Mutating an antibody Fv against a bacterial endonuclease

Target endonuclease: MYYVYLIQNEEGKRYIGYTKDLKRRISEHNSNDNTSTKRHQWELIYYEAYKSEKDAKTREQKLKQDGRSRRQLYQRVNNSLNR

Starting Fv: VH: EVQLVESGGGLVQPGGSLRLSCAASGFTFGDHAMNWVRQAPGKGLEWVGEILKKSRGYTTHYAESVKGRFTISRDDSKNSLYLQMNSLKTEDTAVYYCARGGYYNYNPPDGRYGMDPWGQGTTVTVSS VL: DIVMTQTPLSLSVTPGQPASISCKSSQSDDNGEIQILPNWVLQKPGQSPQRLIYEADFRASGVPDRFSGSGSGTDFTLKISRVEAEDVGVYYCMQDFSLITFGQGTKLEIK

Predicted starting complex, target first:
């Protein structure tokens, strides 16, 4: 399965990503080096699973490029974003 | 009703020190990262630094131009943000703004990111 | 650090005409490691900065709908569909994904 996911940090910043391995990828987001780059704590908010890698990548791209689609997702998961 | 009010600006000689304060009201101060941003006369905005909330260990980050000379702190019990400026240089002359960072309680349509609001600023002049 | 580069640095616009400001980041999206969705900030003459746009294209509360943001990756745009006298000031793009950096600013004037 191929995953498109939404994460949120402690400052309310959001990131949409794609991965084949969701647990590993979330762990990577939370392992950033703090030498010159601010380290954040990222929480998984939502994910979708696709059988096709191409379908997952198409969805990821739409969410990254189309703010209307992104806002619809935010509204759909509003309670999760506010917890 | 959300307000940020800076104070403590003034005239100081090169090599001197100054401490700025920012009083916050109208929101849960402890839930937010806080920022200092400065603007030299006739110039653009320059981020100075940030301090994260308690659950992130009050971690601070600084622009390279002030690292080692400036220290940001906060007192959540007083809803206050501070900037300690040491070894001041003439290029530190600017209006200094505090600004509320990104994350706060979400209630549609209340989600907000970036820096909002900004205070009115306090002027620091470093001159012989 | 991520550098934000604005063009143009100055605009002179006839009232009622459109305006467009470009902002480019020095780093691209690195296989989903960096995702810049900049904010746009306006500083009117003699005033503190105010947020206009966040997450590249979402208008802050109270901002007129003649302002719109767009873009992804490294290329972002702020558009004003019809410039009004109250729109004068300096416009900054700002990234807050990795530390915080501002563009140089774009001064908008009425001609």
């Amino acid at each position: 399965m191929y995953y498109v996911y939404l994460i949120q940090n402690e400052e309310g910043k959001r990131y949409i990503g794609y991965t084949k391995d969701l647990k590993r990828r979330i762990s990577e987001h939370n392992s950033n080096d703090n030498t010159s780059t601010k380290r954040h704590q990222w929480e998984l908010i939502y994910y979708e699973a696709y059988k096709s890698e191409k379908d997952a990548k198409t969805r990821e791209q739409k969410l990254k490029q189309d703010g209307r689609s992104r806002r619809q997702l935010y509204q759909r998961v509003n309670n999760s974003l506010n917890r | 009703e959300v307000q940020l009010v800076e104070s403590g600006g003034g005239l100081v000689q090169p090599g001197g020190s100054l401490r700025l304060s920012c009083a916050a009201s109208g929101f849960t101060f402890g839930d937010h990262a806080m920022n200092w941003v400065r603007q030299a006369p006739g110039k653009g905005l320059e981020w100075v630094g940030e301090i994260l909330k308690k659950s992130r260990g009050y971690t601070t980050h600084y622009a390279e131009s002030v690292k080692g000379r400036f220290t940001i702190s906060r007192d959540d019990s007083k809803n206050s943000l501070y900037l300690q400026m040491n070894s001041l240089k003439t290029e530190d002359t600017a209006v200094y703004y505090c600004a509320r960072g990104g994350y706060y309680n979400y209630n549609p349509p209340d989600g907000r990111y970036g820096m909002d609001p900004w205070g009115q600023g306090t002027t620091v002049t470093v001159s012989s | 650090d991520i550098v934000m580069t604005q063009t143009p640095l100055s605009l002179s616009v006839t009232p009622g005409q459109p305006a467009s400001i470009s902002c480019k980041s020095s780093q691209s999206d690195d296989n989903g490691e960096i995702q810049i969705l900049p904010n746009w900030v306006l500083q009117k003459p003699g005033q503190s900065p105010q947020r206009l746009i966040y997450e590249a294209d979402f208008r802050a509360s109270g901002v007129p709908d003649r302002f719109s943001g767009s873009g992804s990756g490294t290329d972002f745009t702020l558009k004003i569909s019809r410039v009004e006298a109250e729109d004068v000031g300096v416009y900054y793009c700002m990234q807050d994904f990795s530390l915080i950096t501002f563009g140089q600013g774009t001064k908008l004037e009425i001609k």

The site has two parts. The heavy chain (HC) meets a turn carrying the target's Glu10 and Glu11 and the nearby stretch from Lys38 to Gln41. The light chain (LC) covers the target's Tyr15 and a basic surface that includes Lys13, Arg25, Lys64, Arg70 and Arg71. Binder residues always carry HC or LC here, and unprefixed residues are the target's. Numbering is sequential along each chain. Every structure and outcome is a prediction, with no binding measurement behind it.

Trial 1 is LC N31D + LC E33D. LC Asn31 makes a backbone hydrogen bond to Arg25, while LC Glu33 makes one to Tyr15 and forms a salt bridge with Arg25. Under these mutations, the interface is predicted to become weaker. The variant cannot be placed reliably, so its contacts are unknown, but extra negative charge near Arg25 is apparently not enough.

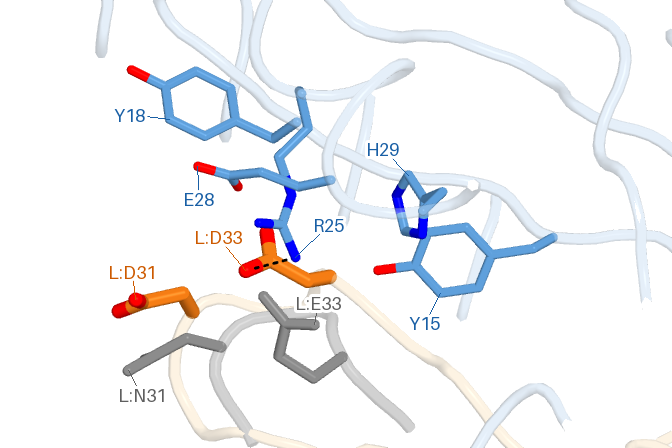
LC N31D + LC E33D near Tyr15 and Arg25, with old side chains gray, new ones orange and target residues blue. Throughout, dashed lines are the polar contacts of just the one model drawn; the text counts only contacts that most of the models share.

Trial 2 is HC L52V + LC D57I. HC Leu52 rests against Glu11, and LC Asp57 pairs with Arg70 and hydrogen-bonds to the Gly67 backbone. The computed verdict is a probable impairment, and a large one. No dependable pose emerges. Isoleucine can make neither of the aspartate's polar contacts, though the shorter HC side chain may share the blame.

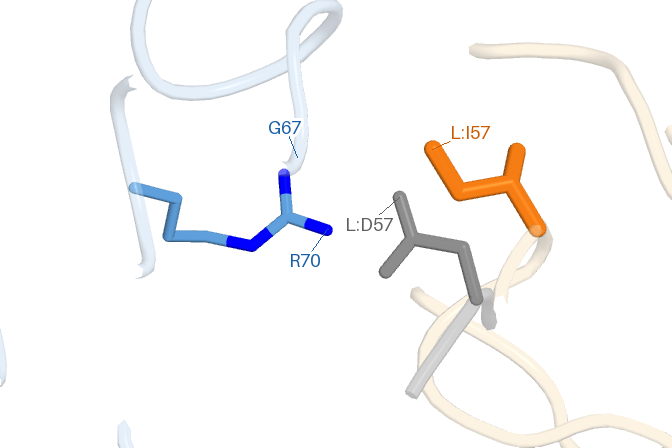
LC D57I beside Gly67 and Arg70.

Trial 3, HC Y106E + LC F58R, replaces two aromatics with charges. HC Tyr106 hydrogen-bonds to the Gly12 backbone, and LC Phe58 lies against Arg71. The predicted consequence is weakened binding. The new geometry is uncertain, but an arginine beside Arg71 could be repelled, and glutamate may not reach where the tyrosine does.

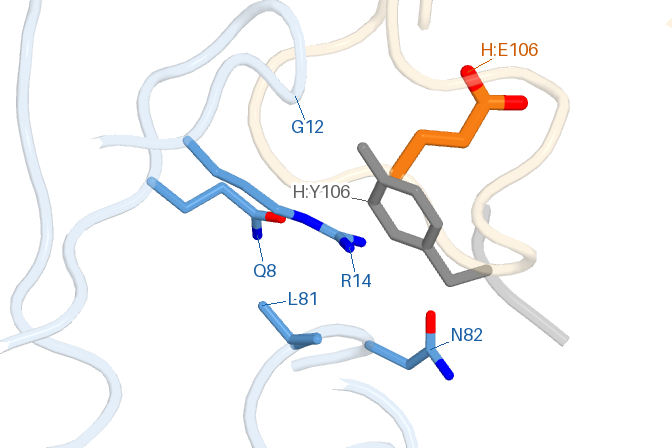
HC Y106E laid onto the earlier pose, near Gly12 and Arg14.

Trial 4 is HC K53Y + HC R56H + LC F97Y. HC Lys53 grazes Glu10, HC Arg56 forms a salt bridge with Glu10 and a hydrogen bond with Gln41, and LC Phe97 contacts Tyr15. The prediction flags a possible affinity loss. Without a trustworthy pose, I can only suspect the removal of two positive charges near Glu10.

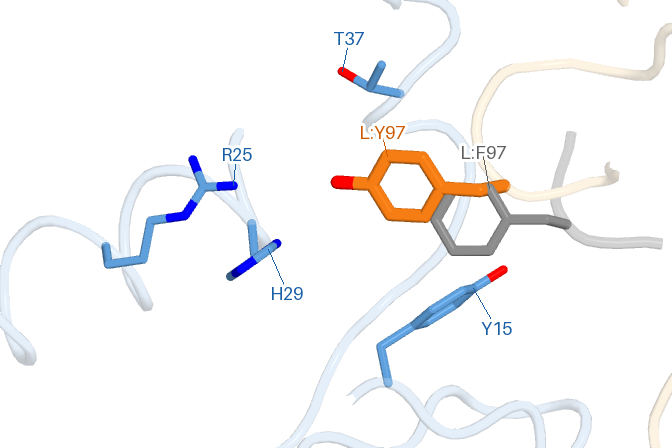
LC F97Y with Tyr15, Arg25, His29 and Thr37.

Trial 5 is HC E50Y + LC E33D + LC D57G. HC Glu50 sits near the like-charged Glu11, while LC Glu33 and LC Asp57 pair with Arg25 and Arg70, respectively. As modelled, this may render the Fv a less potent binder than the best design so far. Its placement is unresolved; disturbing two salt bridges could outweigh any relief of repulsion.

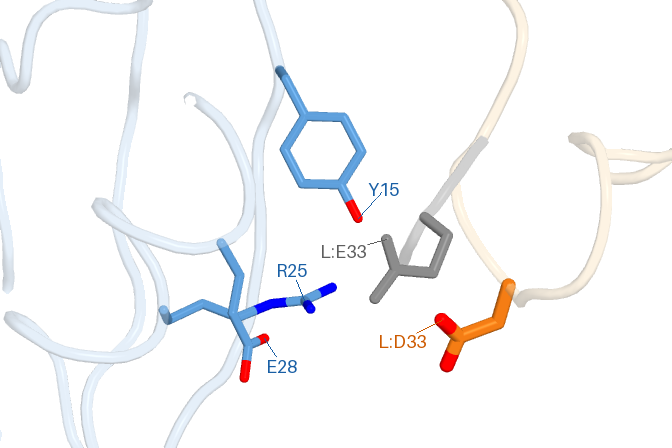
LC E33D laid onto the earlier pose, near Tyr15, Arg25 and Glu28.

Trial 6 is HC G102R + LC F58Y. HC Gly102 only brushes Glu11, and LC Phe58 leans on Arg71. Introduce both and you get essentially no shift in predicted binding. LC Tyr58 keeps the packing, as expected of a similar ring, while HC Arg102 lands near the positive Lys13. LC Glu55 gains a salt bridge to Arg71 as LC Asp57 loses its bridge to Arg70, so gains and losses may cancel. Neither mutation is kept.

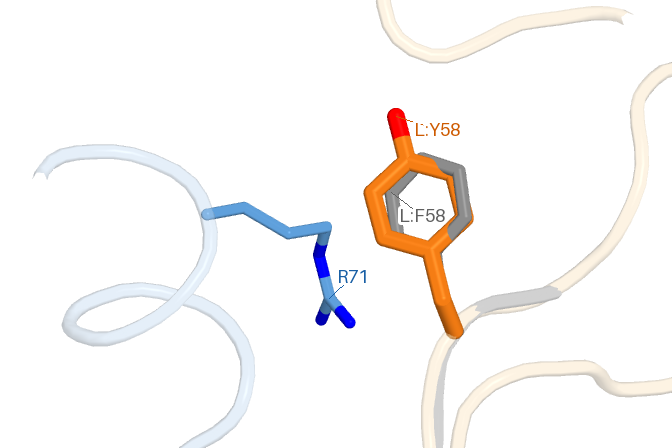
LC F58Y beside Arg71, with the old binder laid onto the new pose.

Trial 7 is LC E33I + LC E55G + LC D57S. LC Glu33 pairs with Arg25, the other two acids pair with Arg70, and LC Glu55 also hydrogen-bonds to Tyr74. With these mutations, the interface is expected to become far weaker. There is no reliable pose to inspect, but stripping three carboxylates that face a basic surface is a plausible cause.

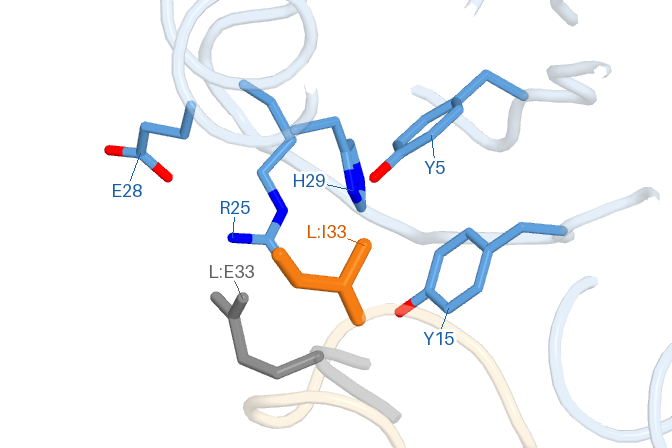
LC E33I laid onto the earlier pose, near Tyr15, Arg25 and His29.

Trial 8 is HC L52H + HC R56D. HC Leu52 touches Glu11, and HC Arg56 holds Glu10 and Gln41. On this target, the pair is predicted to impair binding. The new contacts are unsettled, though reversing the charge beside Glu10 would presumably turn attraction into repulsion.

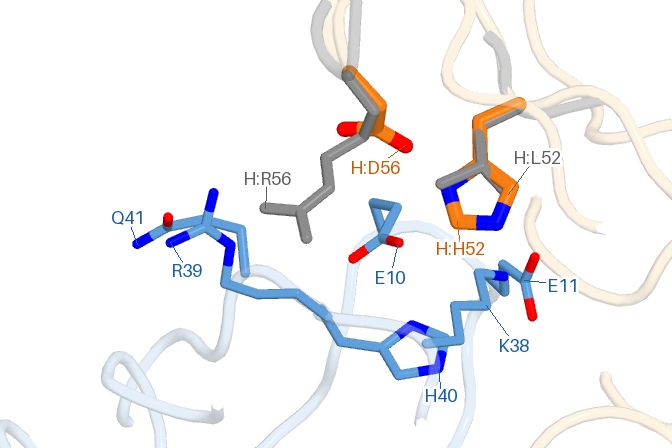
HC L52H + HC R56D laid onto the earlier pose, near Glu10, Glu11 and Gln41.

Trial 9 is LC D29P + LC G32E + LC F58I. LC Asp29 pairs with Lys64, the LC Gly32 backbone bonds to Tyr15 and Arg25, and LC Phe58 meets Arg71. The computed consequence is roughly preserved binding. The pose shifts: LC Pro29 has no lasting contact, LC Glu32 just reaches Tyr15, and LC Ile58 settles against Gly67. Repositioning may offset the lost bonds. The starting design stays.

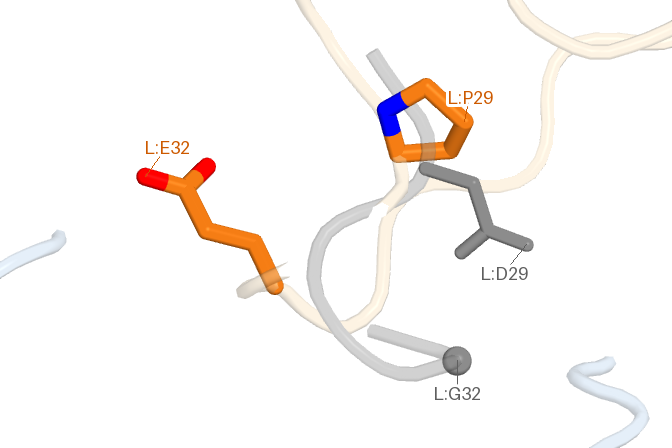
LC D29P + LC G32E, with the old binder laid onto the new pose and no target residue close enough to draw.

Trial 10 is HC N107T + LC E55T. HC Asn107 has only a glancing contact with Asn82, whereas LC Glu55 binds Arg70 through both backbone and side chain and hydrogen-bonds to Tyr74. The prediction flags a possible large loss of affinity. No convincing pose remains. I suspect the LC mutation, since threonine lacks glutamate's reach and charge, but it is not tested alone.

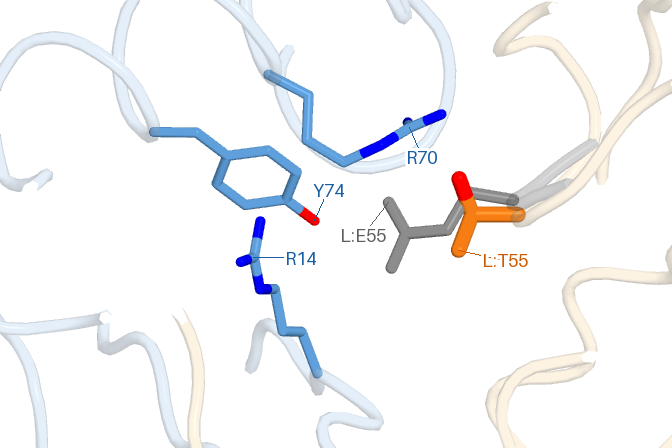
LC E55T laid onto the earlier pose, near Arg14, Arg70 and Tyr74.

Trial 11 is HC L52E + LC G32I + LC F58V. HC Leu52 lies against Glu11, LC Gly32 bonds to Tyr15 and Arg25, and LC Phe58 contacts Arg71. These may leave the Fv far less potent in predicted binding than the best design so far. The complex is poorly defined. An acid beside Glu11 could be repelled, and a branched side chain may strain the loop where glycine was.

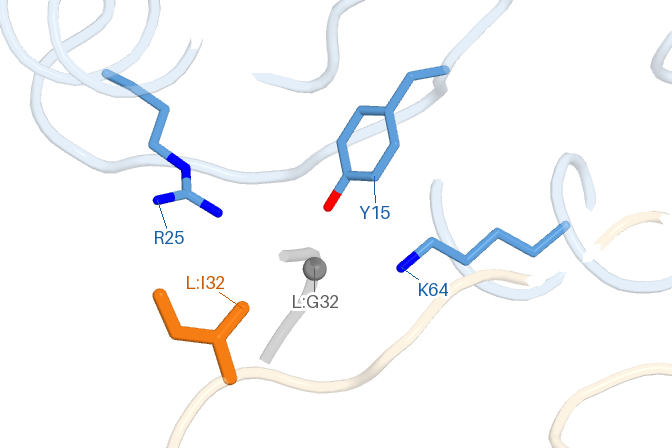
LC G32I laid onto the earlier pose, near Tyr15, Arg25 and Lys64.

Trial 12, LC E33Y + LC D57T, replaces acids that pair with Arg25 and Arg70, respectively. Make these mutations and you get about the same modelled binding. LC Tyr33 lies against Glu28, His29 and Asn32, and LC Thr57 hydrogen-bonds to Arg70. These two salt bridges seem replaceable when other contacts stand in. The pair is not carried forward.

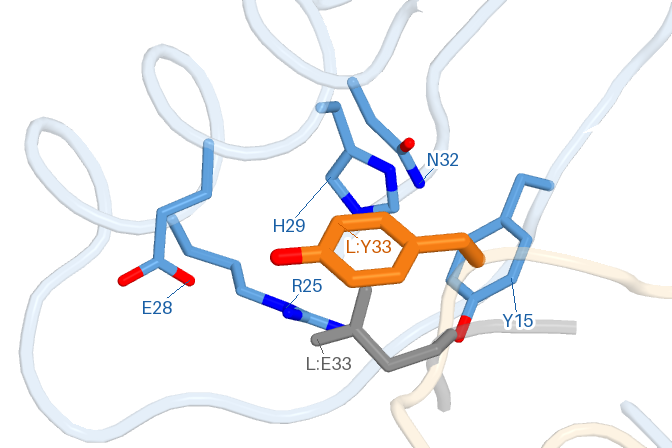
LC E33Y with Arg25, Glu28, His29 and Asn32.

Trial 13 is LC N31D + LC Q35E. LC Asn31 makes its backbone bond to Arg25, while LC Gln35 rests against Tyr15 and Lys64 and hydrogen-bonds to the Ile16 backbone. Under this pair, the computed interface becomes far weaker. Both amides lose their side-chain hydrogen-bond donors, but with no credible pose the cause remains open.

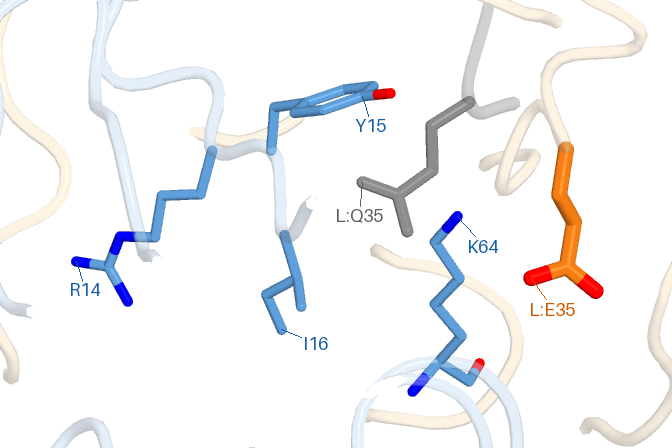
LC Q35E laid onto the earlier pose, near Tyr15, Ile16 and Lys64.

Trial 14 is HC M115E + LC E33D + LC Q35E. HC Met115 has no consistent target contact, LC Glu33 binds Tyr15 and Arg25, and LC Gln35 touches Tyr15, Ile16 and Lys64. The computed verdict is a probable improvement, and a large one, making this the best design so far.

The pose shifts. LC Glu35 forms a salt bridge with Lys64, LC Asp33 keeps only the backbone bond to Tyr15, and HC Glu115 makes no steady contact. HC Glu50, formerly near Glu11, now pairs with Arg39, the HC Ala33 backbone bonds to Glu11, and LC Asp30 bonds to Thr35, while LC Gly32 loses both backbone bonds. Each LC mutation has already appeared in a poorer variant, so the gain probably belongs to the combination and its new pose.

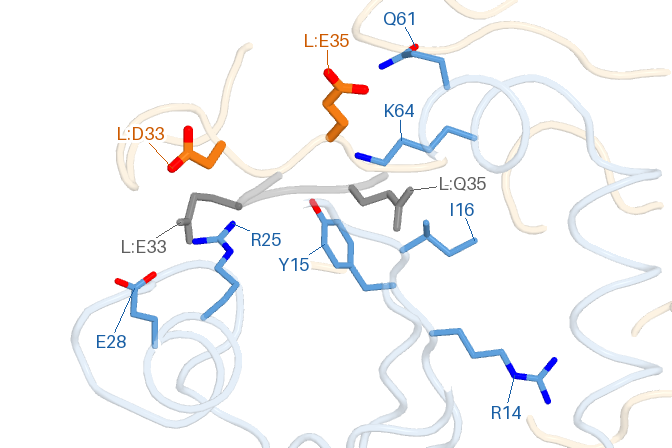
LC E33D + LC Q35E with Tyr15, Ile16, Arg25 and Lys64.

Trial 15 adds HC G101L + HC P109S to that design. Both positions lie in the third HC binding loop, and neither old residue steadily touches the target. The predicted consequence is strengthened binding, and both mutations are carried forward. The new residues make no steady contact either, but HC His32 gains a hydrogen bond to Glu11 and HC Tyr104 bonds to it backbone to backbone. Meanwhile LC Asp30 lets go of Thr35. The effect looks indirect, perhaps through the shape of the loop.

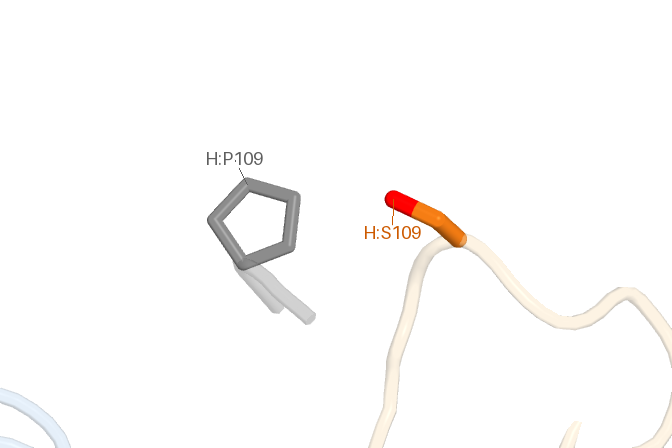
HC P109S, with the old binder laid onto the new pose and no target residue close enough to draw.

Trial 16 is HC D31S + HC R56Y + LC L37Q. HC Asp31 grazes Glu11, HC Arg56 now lies along Glu10, His40 and Gln41, and LC Leu37 rests on Arg70. The prediction flags a possible steep fall in affinity. HC Ser31 still grazes Glu11, and HC Tyr56 hydrogen-bonds to Glu10 and the Gln41 backbone. LC Gln37 scarcely reaches Lys64 and Arg70, and LC Phe58 and LC Phe97 lose some packing. The new bonds may not repay the lost hydrophobic contact and the positive charge removed near Glu10.

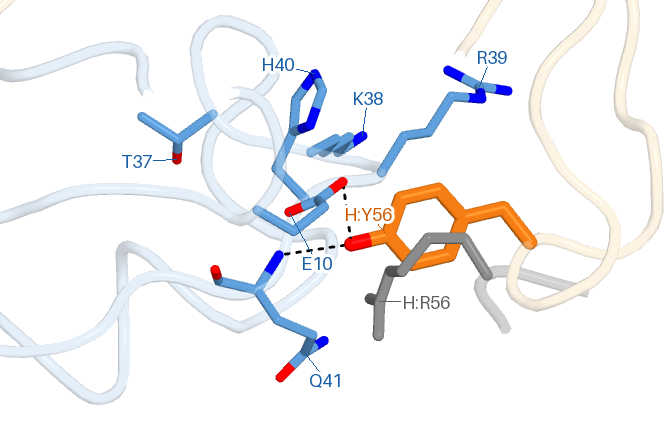
HC R56Y with Glu10, Arg39, His40 and Gln41.

Trial 17 is HC R56M + LC F58D + LC S98N. HC Arg56 contacts Glu10, His40 and Gln41, LC Phe58 now spans Gly67, Arg70, Arg71 and Tyr74, and LC Ser98 brushes Asn34. As modelled, these may render the Fv a far less potent binder than the best design so far. HC Met56 keeps the arginine's partners, and LC Asn98 just reaches Arg39. LC Asp58 trades the ring's broad packing for a salt bridge with Arg71, while LC Leu37 leaves Arg70 and LC Glu55 loses its bond to Tyr74. Charge pairing seems a poor substitute for covering this patch.

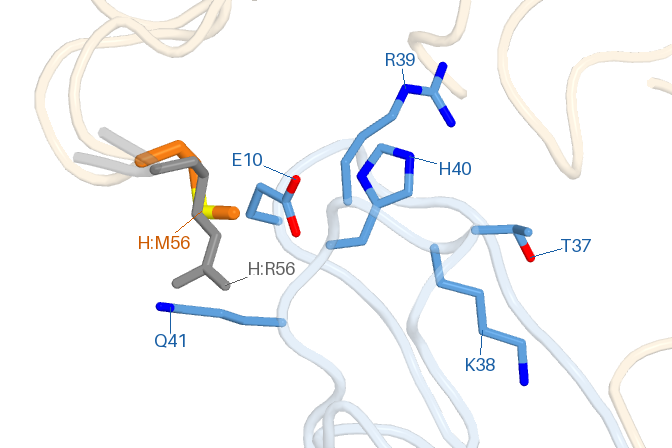
HC R56M with Glu10, His40 and Gln41.

The best design overall comes from trial 15 and carries HC G101L + HC P109S + HC M115E + LC E33D + LC Q35E. Its interface is confidently modelled, and it is predicted to bind far better than the start.

Final Fv: VH: EVQLVESGGGLVQPGGSLRLSCAASGFTFGDHAMNWVRQAPGKGLEWVGEILKKSRGYTTHYAESVKGRFTISRDDSKNSLYLQMNSLKTEDTAVYYCARLGYYNYNPSDGRYGEDPWGQGTTVTVSS VL: DIVMTQTPLSLSVTPGQPASISCKSSQSDDNGDIEILPNWVLQKPGQSPQRLIYEADFRASGVPDRFSGSGSGTDFTLKISRVEAEDVGVYYCMQDFSLITFGQGTKLEIK

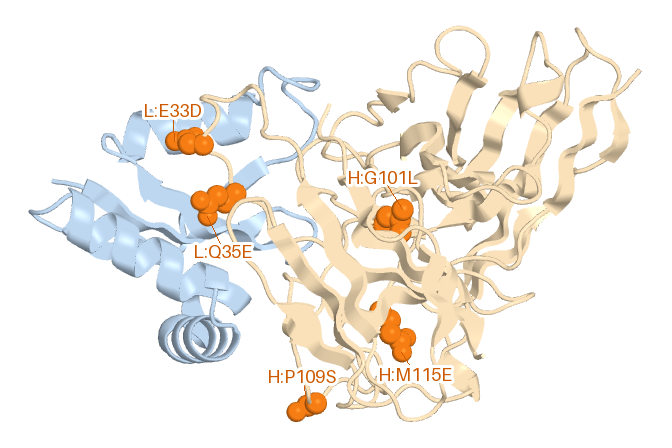
The final complex, with the target pale blue, the binder pale orange and side chains that differ from the start as orange spheres.

Because every trial combines mutations, preferences at single positions are inferences. On the basic surface, the predictions favor acids supported by hydrophobic packing. LC Glu55 and LC Asp57 pair with Arg70, flanked by LC Leu37 and LC Phe58, while LC Asp96 pairs with Lys13 and LC Phe97 covers Lys13 and Tyr15. LC Glu35 ends up holding Lys64 by packing and a backbone bond. In the starting background, some combinations tolerate threonine at LC 57 and tyrosine or isoleucine at LC 58.

On the HC side, the predictions favor hydrogen-bond partners for Glu11, supplied by HC His32 and the backbones of HC Ala33 and HC Tyr104, along with an acid at HC 50 for Arg39 and arginine at HC 56 beside Glu10. Loop positions that do not touch the target can also matter. They disfavor combinations that remove LC Glu55, replace HC Leu52 or HC Arg56, put a charge at LC 58, or make LC 37 polar.